# Editing a minibinder against a Ligilactobacillus L,D-TPase

The target was an L,D-TPase catalytic domain-containing protein from Ligilactobacillus.

Target sequence: MVSLNKLRSYATQIANPTHKTAANKNNNHQKQDTHTTTSNSVVDWRGPSENKPYPDVNKYPNMWVKVSTTDRRVYLMDGKKVLYTMLCSPGAKGQETPKGTFEIQPERGDNFFNQGSGEGANYWVSFKDHGIYLFHSVPVDKDGNYNEQEAKELGKSSNSHGCVRLSVSDAKWFYKNIKTGTKVVIE

Starting binder: MSEEARRLLEELIRLLERYGRDRDRVRDRDRDRDRDRDRDRAFELYRELVPPIPVEVLLPYFMQYFPF

The predicted pose of the binder on its target:
């Protein structure tokens, strides 16, 4: 059960601002860096989706992101040119990834974990509603291990709750390189 | 100080409490529809509360309660 006592205390502070509450911070995050080998025969859910280098975002200052929910692909775009194609898994039926035009928002982080679902993810980047709709890695369990059963569906199934799942390498690159304000179009 | 924001936040807290309790119950079609409705209302409240309330106050609870 996630405790709501801090949130209740915050609601009290809105009405009575003299209260002070100490912050709890515990981030026993375990991250495993994997060196990905590019291969023409296999694109795995740990590695990059293509066997070529990621584009240099400084070379393409107008780079934008296209998500095709039907193709289950993310395209890094320069004008009409596709610079790089990533496998993705968007939202399942009934939990569809929002379609439309958005921008990458400032909120991003190394990881999160959802105690309700027992799933989390690494390398998250917000594109809508300030942290509610994200690009992130294939899911992890409570111990930080990737959920291989779901990860193997990357690019083959739309199985998220609305966010856009990426391979580990692609998510890490996206998190480190895609800038706040980058246009995102989801079709 | 907004009394409206306080009331909306209290509604959100009650929704989160119900959603967390119902997570552990036997699932069926009617319960799934009720949970979807509660989730949709919670996200609606989030969108109304975030400008008055900093993202860092609310977002961790949403990340803990709702699948992403």
């Amino acid at each position: 059960m996630v405790s709501l006592n801090k949130l209740r205390s915050y609601a009290t502070q809105i009405a009575n601002p003299t209260h002070k509450t100490a912050a709890n911070k515990n981030n026993n995050h375990q991250k495993q860096d994997t060196h990905t080998t590019t291969s023409n025969s296999v694109v795995d859910w740990r590695g990059p989706s293509e066997n070529k280098p990621y584009p240099d975002v400084n070379k393409y200052p107008n780079m934008w992101v296209k998500v095709s929910t039907t193709d289950r692909r993310v395209y890094l775009m320069d004008g009409k040119k596709v610079l790089y194609t990533m496998l993705c898994s968007p939202g399942a039926k009934g939990q569809e990834t929002p379609k439309g035009t958005f921008e990458i928002q400032p909120e991003r982080g190394d990881n999160f974990f959802n105690q309700g679902s027992g799933e989390g993810a690494n390398y998250w980047v917000s594109f809508k509603d300030h942290g509610i709709y994200l690009f992130h890695s294939v899911p992890v369990d409570k111990d930080g291990n990737y959920n291989e059963q779901e990860a193997k569906e990357l690019g083959k199934s739309s199985n998220s709750h609305g966010c856009v799942r990426l391979s580990v390498s692609d998510a890490k690159w996206f998190y480190k390189n895609i800038k706040t304000g980058t246009k995102v179009v989801i079709e | 100080m907004s009394e409206e924001a306080r009331r909306l936040l209290e509604e959100l807290i009650r929704l989160l409490e119900r959603y967390g309790r119902d997570r552990d119950r036997v699932r069926d079609r009617d319960r799934d529809r009720d949970r979807d409705r509660d989730r949709d209302r919670a996200f609606e409240l989030y969108r109304e509360l975030v400008p008055p309330i900093p993202v860092e106050v609310l977002l961790p609870y949403f990340m803990q309660y709702f699948p992403f």

All structures and binding outcomes here were computed, and none was measured.

## Ile13 to Arg and Phe66 to Glu

The first candidate, pairing Ile13 to Arg with Phe66 to Glu, was predicted to impair binding severely against the starting design, our initial baseline. Ile13, in the binder's first helix, had rested against target Leu7 and Arg8, while the backbone of binder Phe66 had hydrogen-bonded to target Asn114. No reliable pose emerged. A positive charge beside Arg8 may have been unwelcome, but either edit could have been responsible.

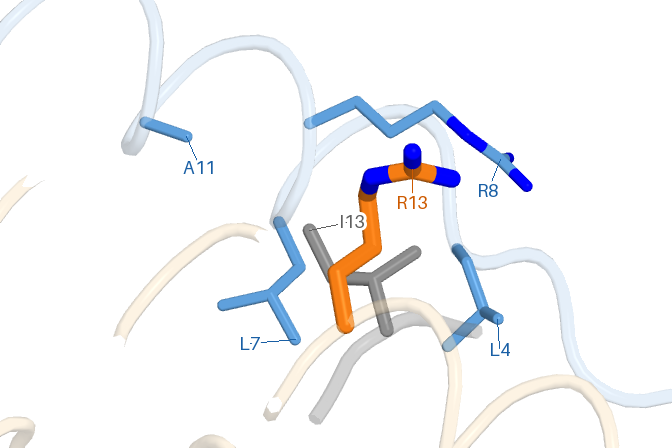
Ile13 to Arg, overlaid on the baseline pose near target Leu7 and Arg8, with the old side chain gray, the new one orange and target residues blue. The close-ups each come from a single predicted structure, whose polar contacts are dashed; some don't hold up in repeat predictions, and the text doesn't count them.

## Ile53 to Trp

Changing Ile53 to Trp was predicted to be deleterious. This binder loop residue had nestled against Tyr10 and Ile14 on a target helix. The candidate could not be placed confidently, perhaps because the bulky indole did not fit there.

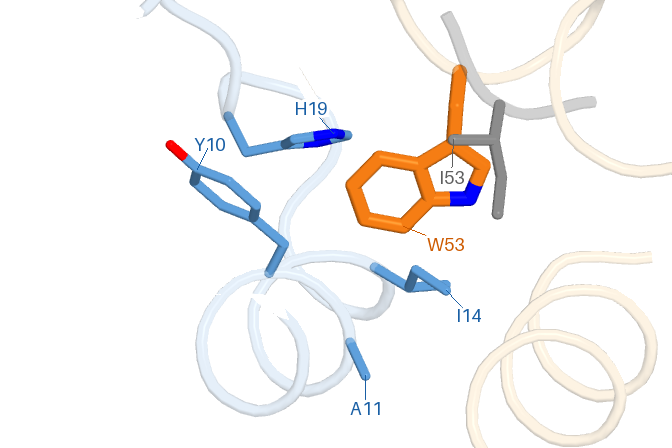
Ile53 to Trp beside target Tyr10, Ala11 and Ile14.

## Tyr46 to Leu

Tyr46 to Leu was predicted to impair binding. From the binder's second helix, the tyrosine had hydrogen-bonded to the backbone of target His130 and leaned on Ile132. Leucine has neither the hydroxyl nor the reach, which may explain why the pose became uncertain.

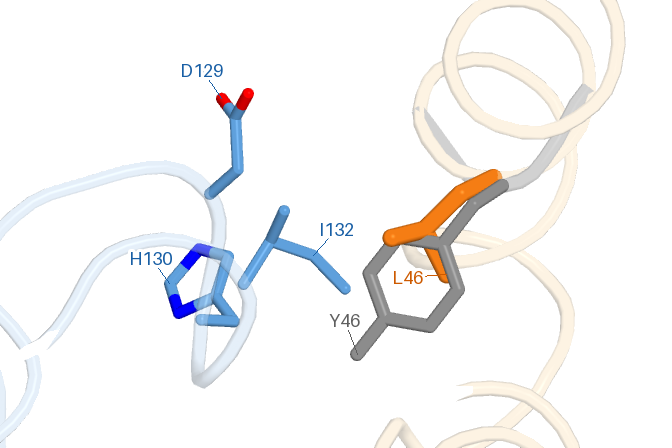
Tyr46 to Leu, overlaid on the baseline pose near target Asp129, His130 and Ile132.

## Tyr65 to Phe

In the binder's third helix, Tyr65 to Phe was predicted to be neutral. The ring still touched target Val2 and Leu4, but the hydrogen bond to Val2's backbone disappeared, as did a backbone bond between binder Gln64 and target Gly116. The hydroxyl seemed dispensable, and the baseline stayed.

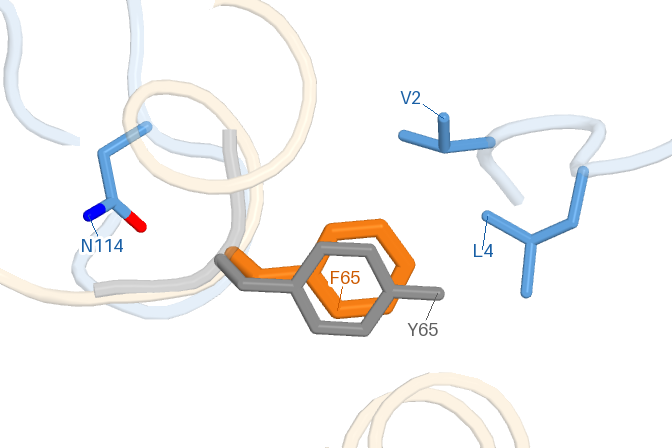
Tyr65 to Phe beside target Val2 and Leu4.

## Phe68 to Gly

At the binder's C-terminus, Phe68 to Gly was predicted to be deleterious. The phenylalanine had sat among target Phe112, Ile132, Leu134 and Cys163. Glycine offered nothing to fill this hydrophobic pocket, a likely reason that no dependable pose was found.

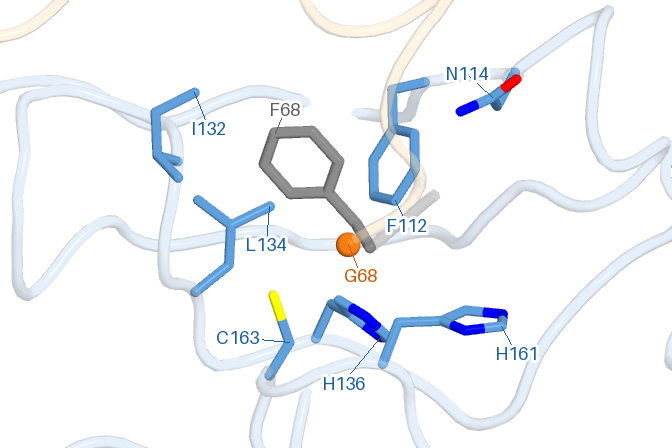
Phe68 to Gly among target Phe112, Ile132, Leu134 and Cys163.

## Leu16 to Ala and Glu17 to Phe

Together, Leu16 to Ala and Glu17 to Phe were predicted to impair binding. Both first-helix residues had touched target Leu4, and Glu17 had formed a salt bridge with target Arg8. The pose became unreliable, though the shortened side chain and the lost charge could not be judged separately.

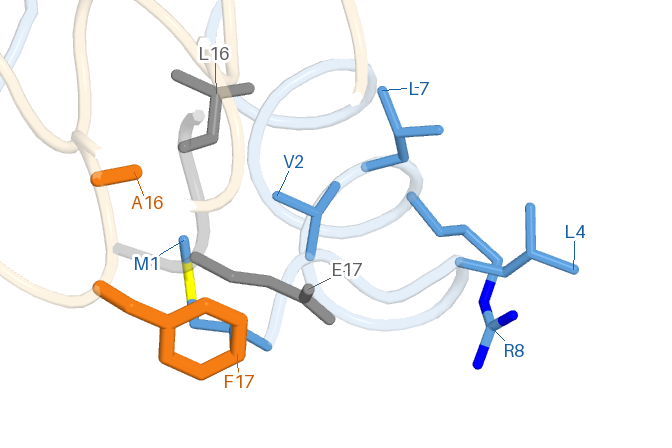
Leu16 to Ala and Glu17 to Phe near target Leu4 and Arg8.

## Arg47 to Glu

The charge reversal Arg47 to Glu was predicted to be deleterious. This second-helix arginine had formed a salt bridge with target Asp129. Glutamate probably turned attraction into repulsion, and the candidate had no convincing pose.

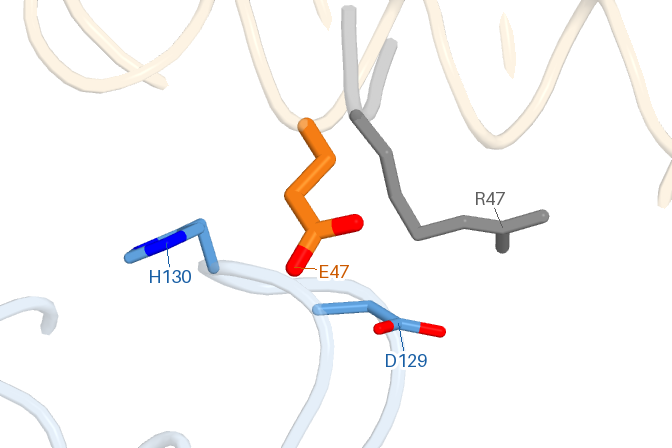
Arg47 to Glu beside target Asp129 and His130.

## Tyr65 to Met

Tyr65 to Met was predicted to improve binding, and this candidate became the baseline. Methionine kept the contact with target Val2 but gave up Leu4 and the hydrogen bond. Elsewhere, binder Leu9 gained a contact with target Tyr10. The local contacts did not explain the gain, though a flexible chain may have fitted more easily than a ring.

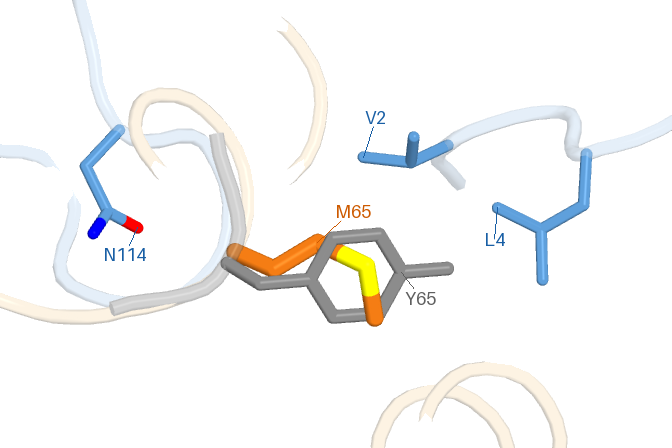
Tyr65 to Met beside target Val2 and Leu4.

## Arg6 to Lys

Swapping Arg6 to Lys was predicted to be neutral, so it was not kept. In the baseline, this first-helix arginine only grazed target Ala11. Lysine preserved the charge and settled against target Ile14, while binder Pro67 lost touch with target Ser117.

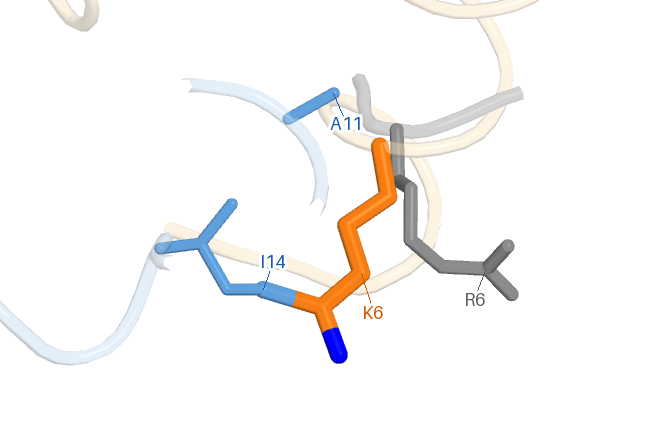
Arg6 to Lys near target Ala11 and Ile14.

## Phe43 to Arg

Phe43 to Arg, in the second helix, was predicted to be beneficial and joined Met65 in the baseline. By this stage the phenylalanine had no consistent target contact, whereas arginine lay against target Ile132. Its long aliphatic stem may have supplied packing while its charged tip stayed solvated. The gain came despite binder Pro67 losing contact with target Ser117.

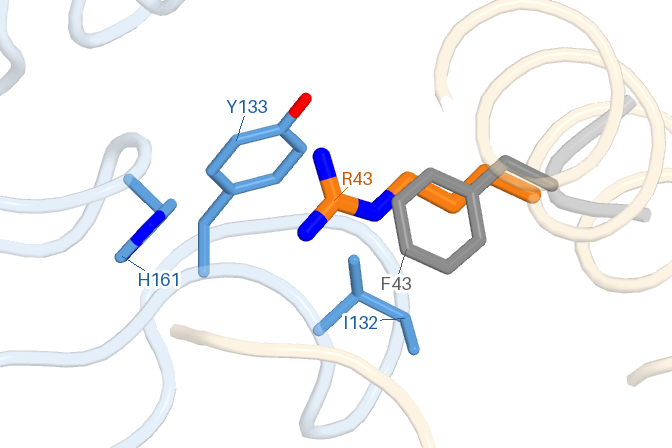
Phe43 to Arg near target Ile132, Tyr133 and His161.

## Met65 to Phe

Restoring a ring with Met65 to Phe was predicted to impair binding. Phenylalanine touched target Leu4 as well as Val2, and binder Met63 gained a backbone hydrogen bond to target Asn114. These additions did not account for the decline, but the result agreed with Phe having only matched Tyr earlier.

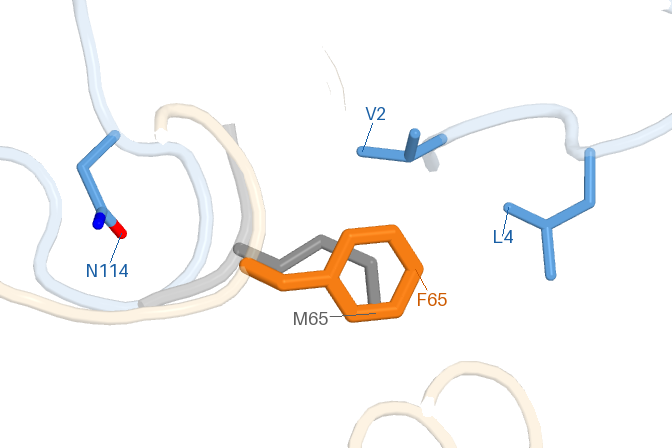
Met65 to Phe beside target Val2 and Leu4.

## Phe68 to Met

Phe68 to Met was predicted to improve binding and was carried forward. Methionine occupied the same pocket of target Phe112, Ile132, Leu134 and Cys163, with its backbone hydrogen-bonding to Cys163 instead of His161. Binder Met63 gained contact with target Leu134 and a backbone bond to Asn114, and binder Pro67 regained target Ser117. Taken with the glycine result, this suggested that the pocket needed filling, and that a pliable side chain let the neighbors settle better.

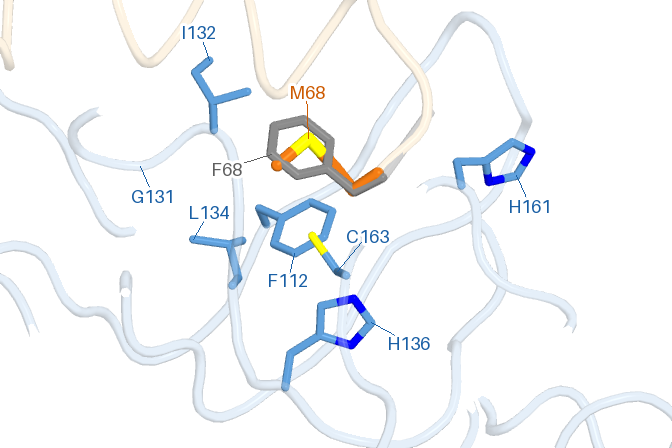
Phe68 to Met among target Phe112, Ile132, Leu134, His161 and Cys163.

## Tyr61 to Leu

In the third helix, Tyr61 to Leu was predicted to be deleterious. Tyrosine had covered target Val2, Leu4 and Leu7 and hydrogen-bonded to Leu7's backbone. Leucine merely brushed Leu4 and Leu7, and binder Gln64 and Met65 both lost Val2. The larger residue apparently helped hold the target's N-terminal segment against the binder.

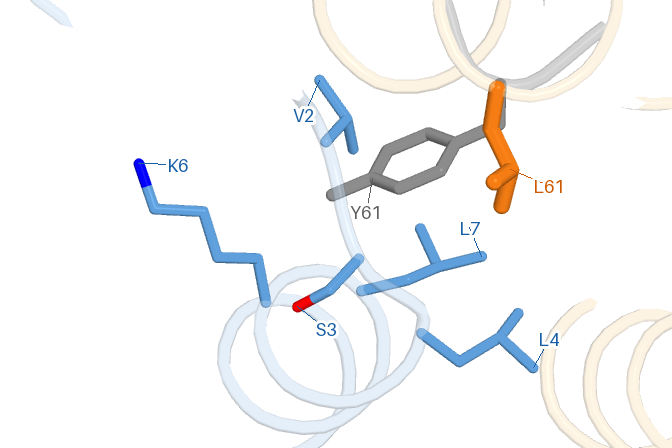
Tyr61 to Leu near target Val2, Leu4 and Leu7.

## Tyr46 to Leu on the updated baseline

Tried in this newer setting, Tyr46 to Leu was predicted to impair binding severely. The tyrosine had still been bonding to target His130's backbone and touching Ile132, and without it the pose was again unreliable. The edits adopted in between evidently could not compensate.

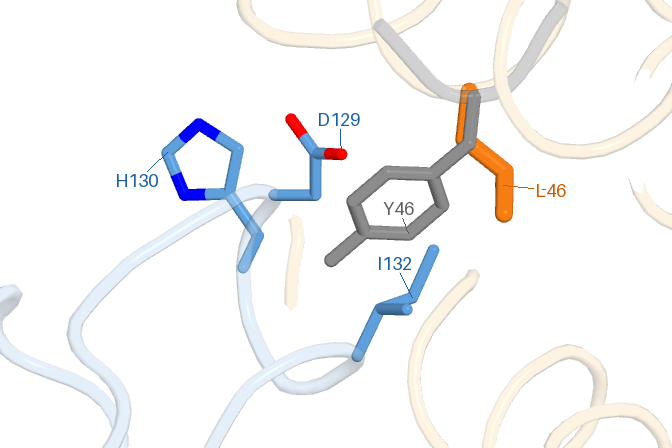
Tyr46 to Leu beside target Asp129, His130 and Ile132.

## Met65 to Leu

Met65 to Leu was predicted to be neutral, and methionine stayed. Leucine made the same contact with target Val2. Across the residues tried here, nonaromatic hydrophobic chains seemed to suit the position better than rings.

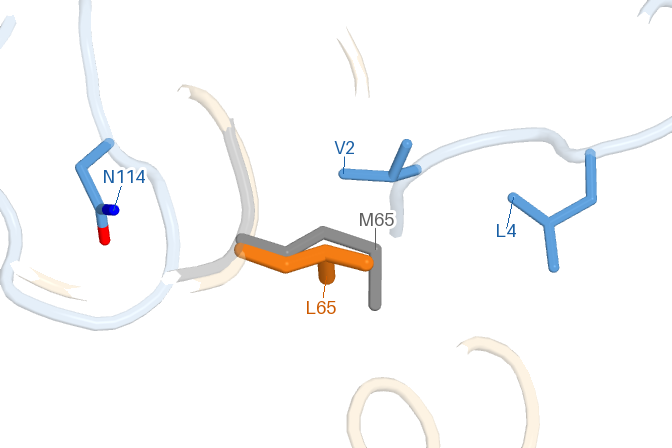
Met65 to Leu near target Val2 and Leu4.

## Pro67 to Gly

Pro67 to Gly was predicted to be strongly deleterious. In the binder's tail, proline had rested against target Ser117 and His161, and its replacement left no trustworthy pose. Glycine removed that surface and probably loosened the backbone that guided Met68 into its pocket.

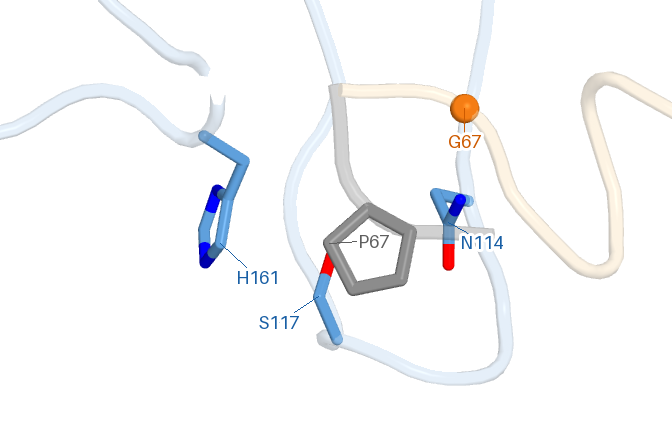
Pro67 to Gly, overlaid on the baseline pose near target Ser117 and His161.

## Arg6 to Leu and Gly20 to Glu

The first-helix pair Arg6 to Leu and Gly20 to Glu was predicted to improve binding, and both were kept. Where arginine had skimmed target Ala11, leucine met the hydrophobic Ile14. Where glycine had hardly reached target Met1, glutamate lay against Met1 and Val2 and hydrogen-bonded to Val2's backbone. Binder Glu10 also gained a salt bridge with target Arg8. Neither edit was tested alone, so the credit could not be divided.

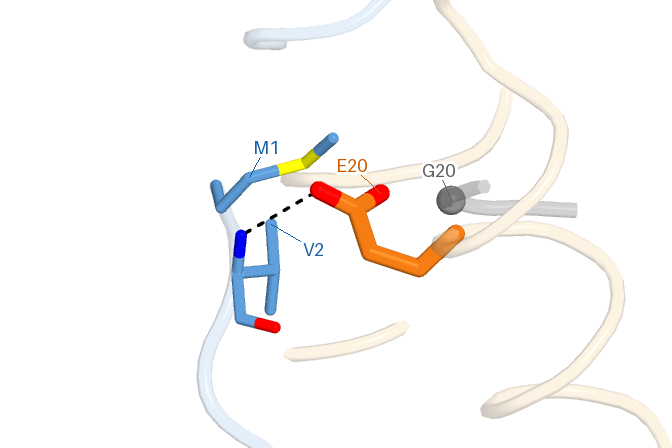
Gly20 to Glu beside target Met1 and Val2.

## The resulting design

That candidate was the best overall, with a confidently modelled interface and far better predicted binding than the starting design. It carried Arg6 to Leu, Gly20 to Glu, Phe43 to Arg, Tyr65 to Met and Phe68 to Met.

Final binder: MSEEALRLLEELIRLLERYERDRDRVRDRDRDRDRDRDRDRARELYRELVPPIPVEVLLPYFMQMFPM

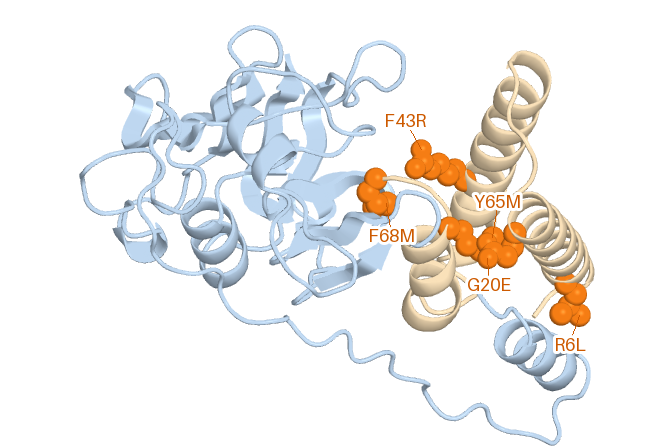
The final complex, with the target pale blue, the binder pale orange and side chains that differ from the start shown as orange spheres.

## What this target wants

Around the target's strands and neighboring loops, the predictions favored a hydrophobic side chain at binder position 68 to fill the pocket by Phe112 and Leu134, with Met ahead of Phe and a proline just before it. They also favored Tyr46 for reaching target His130's backbone, a positive residue at 47 opposite target Asp129, and Arg over Phe at 43.

Along the target's N-terminal segment, they favored binder Tyr61, Ile over Trp at 53, and Met or Leu at 65. Evidence for the first helix came mostly from paired edits and was less specific. It pointed to hydrophobic residues at 6, 13 and 16, acidic ones facing target Arg8, and Glu20 against the target's N-terminus.

The changes to avoid, by these predictions, were glycine at 67 or 68, leucine in place of Tyr46 or Tyr61, a negative charge at 47, and an aromatic ring at 65, even when that ring added contacts.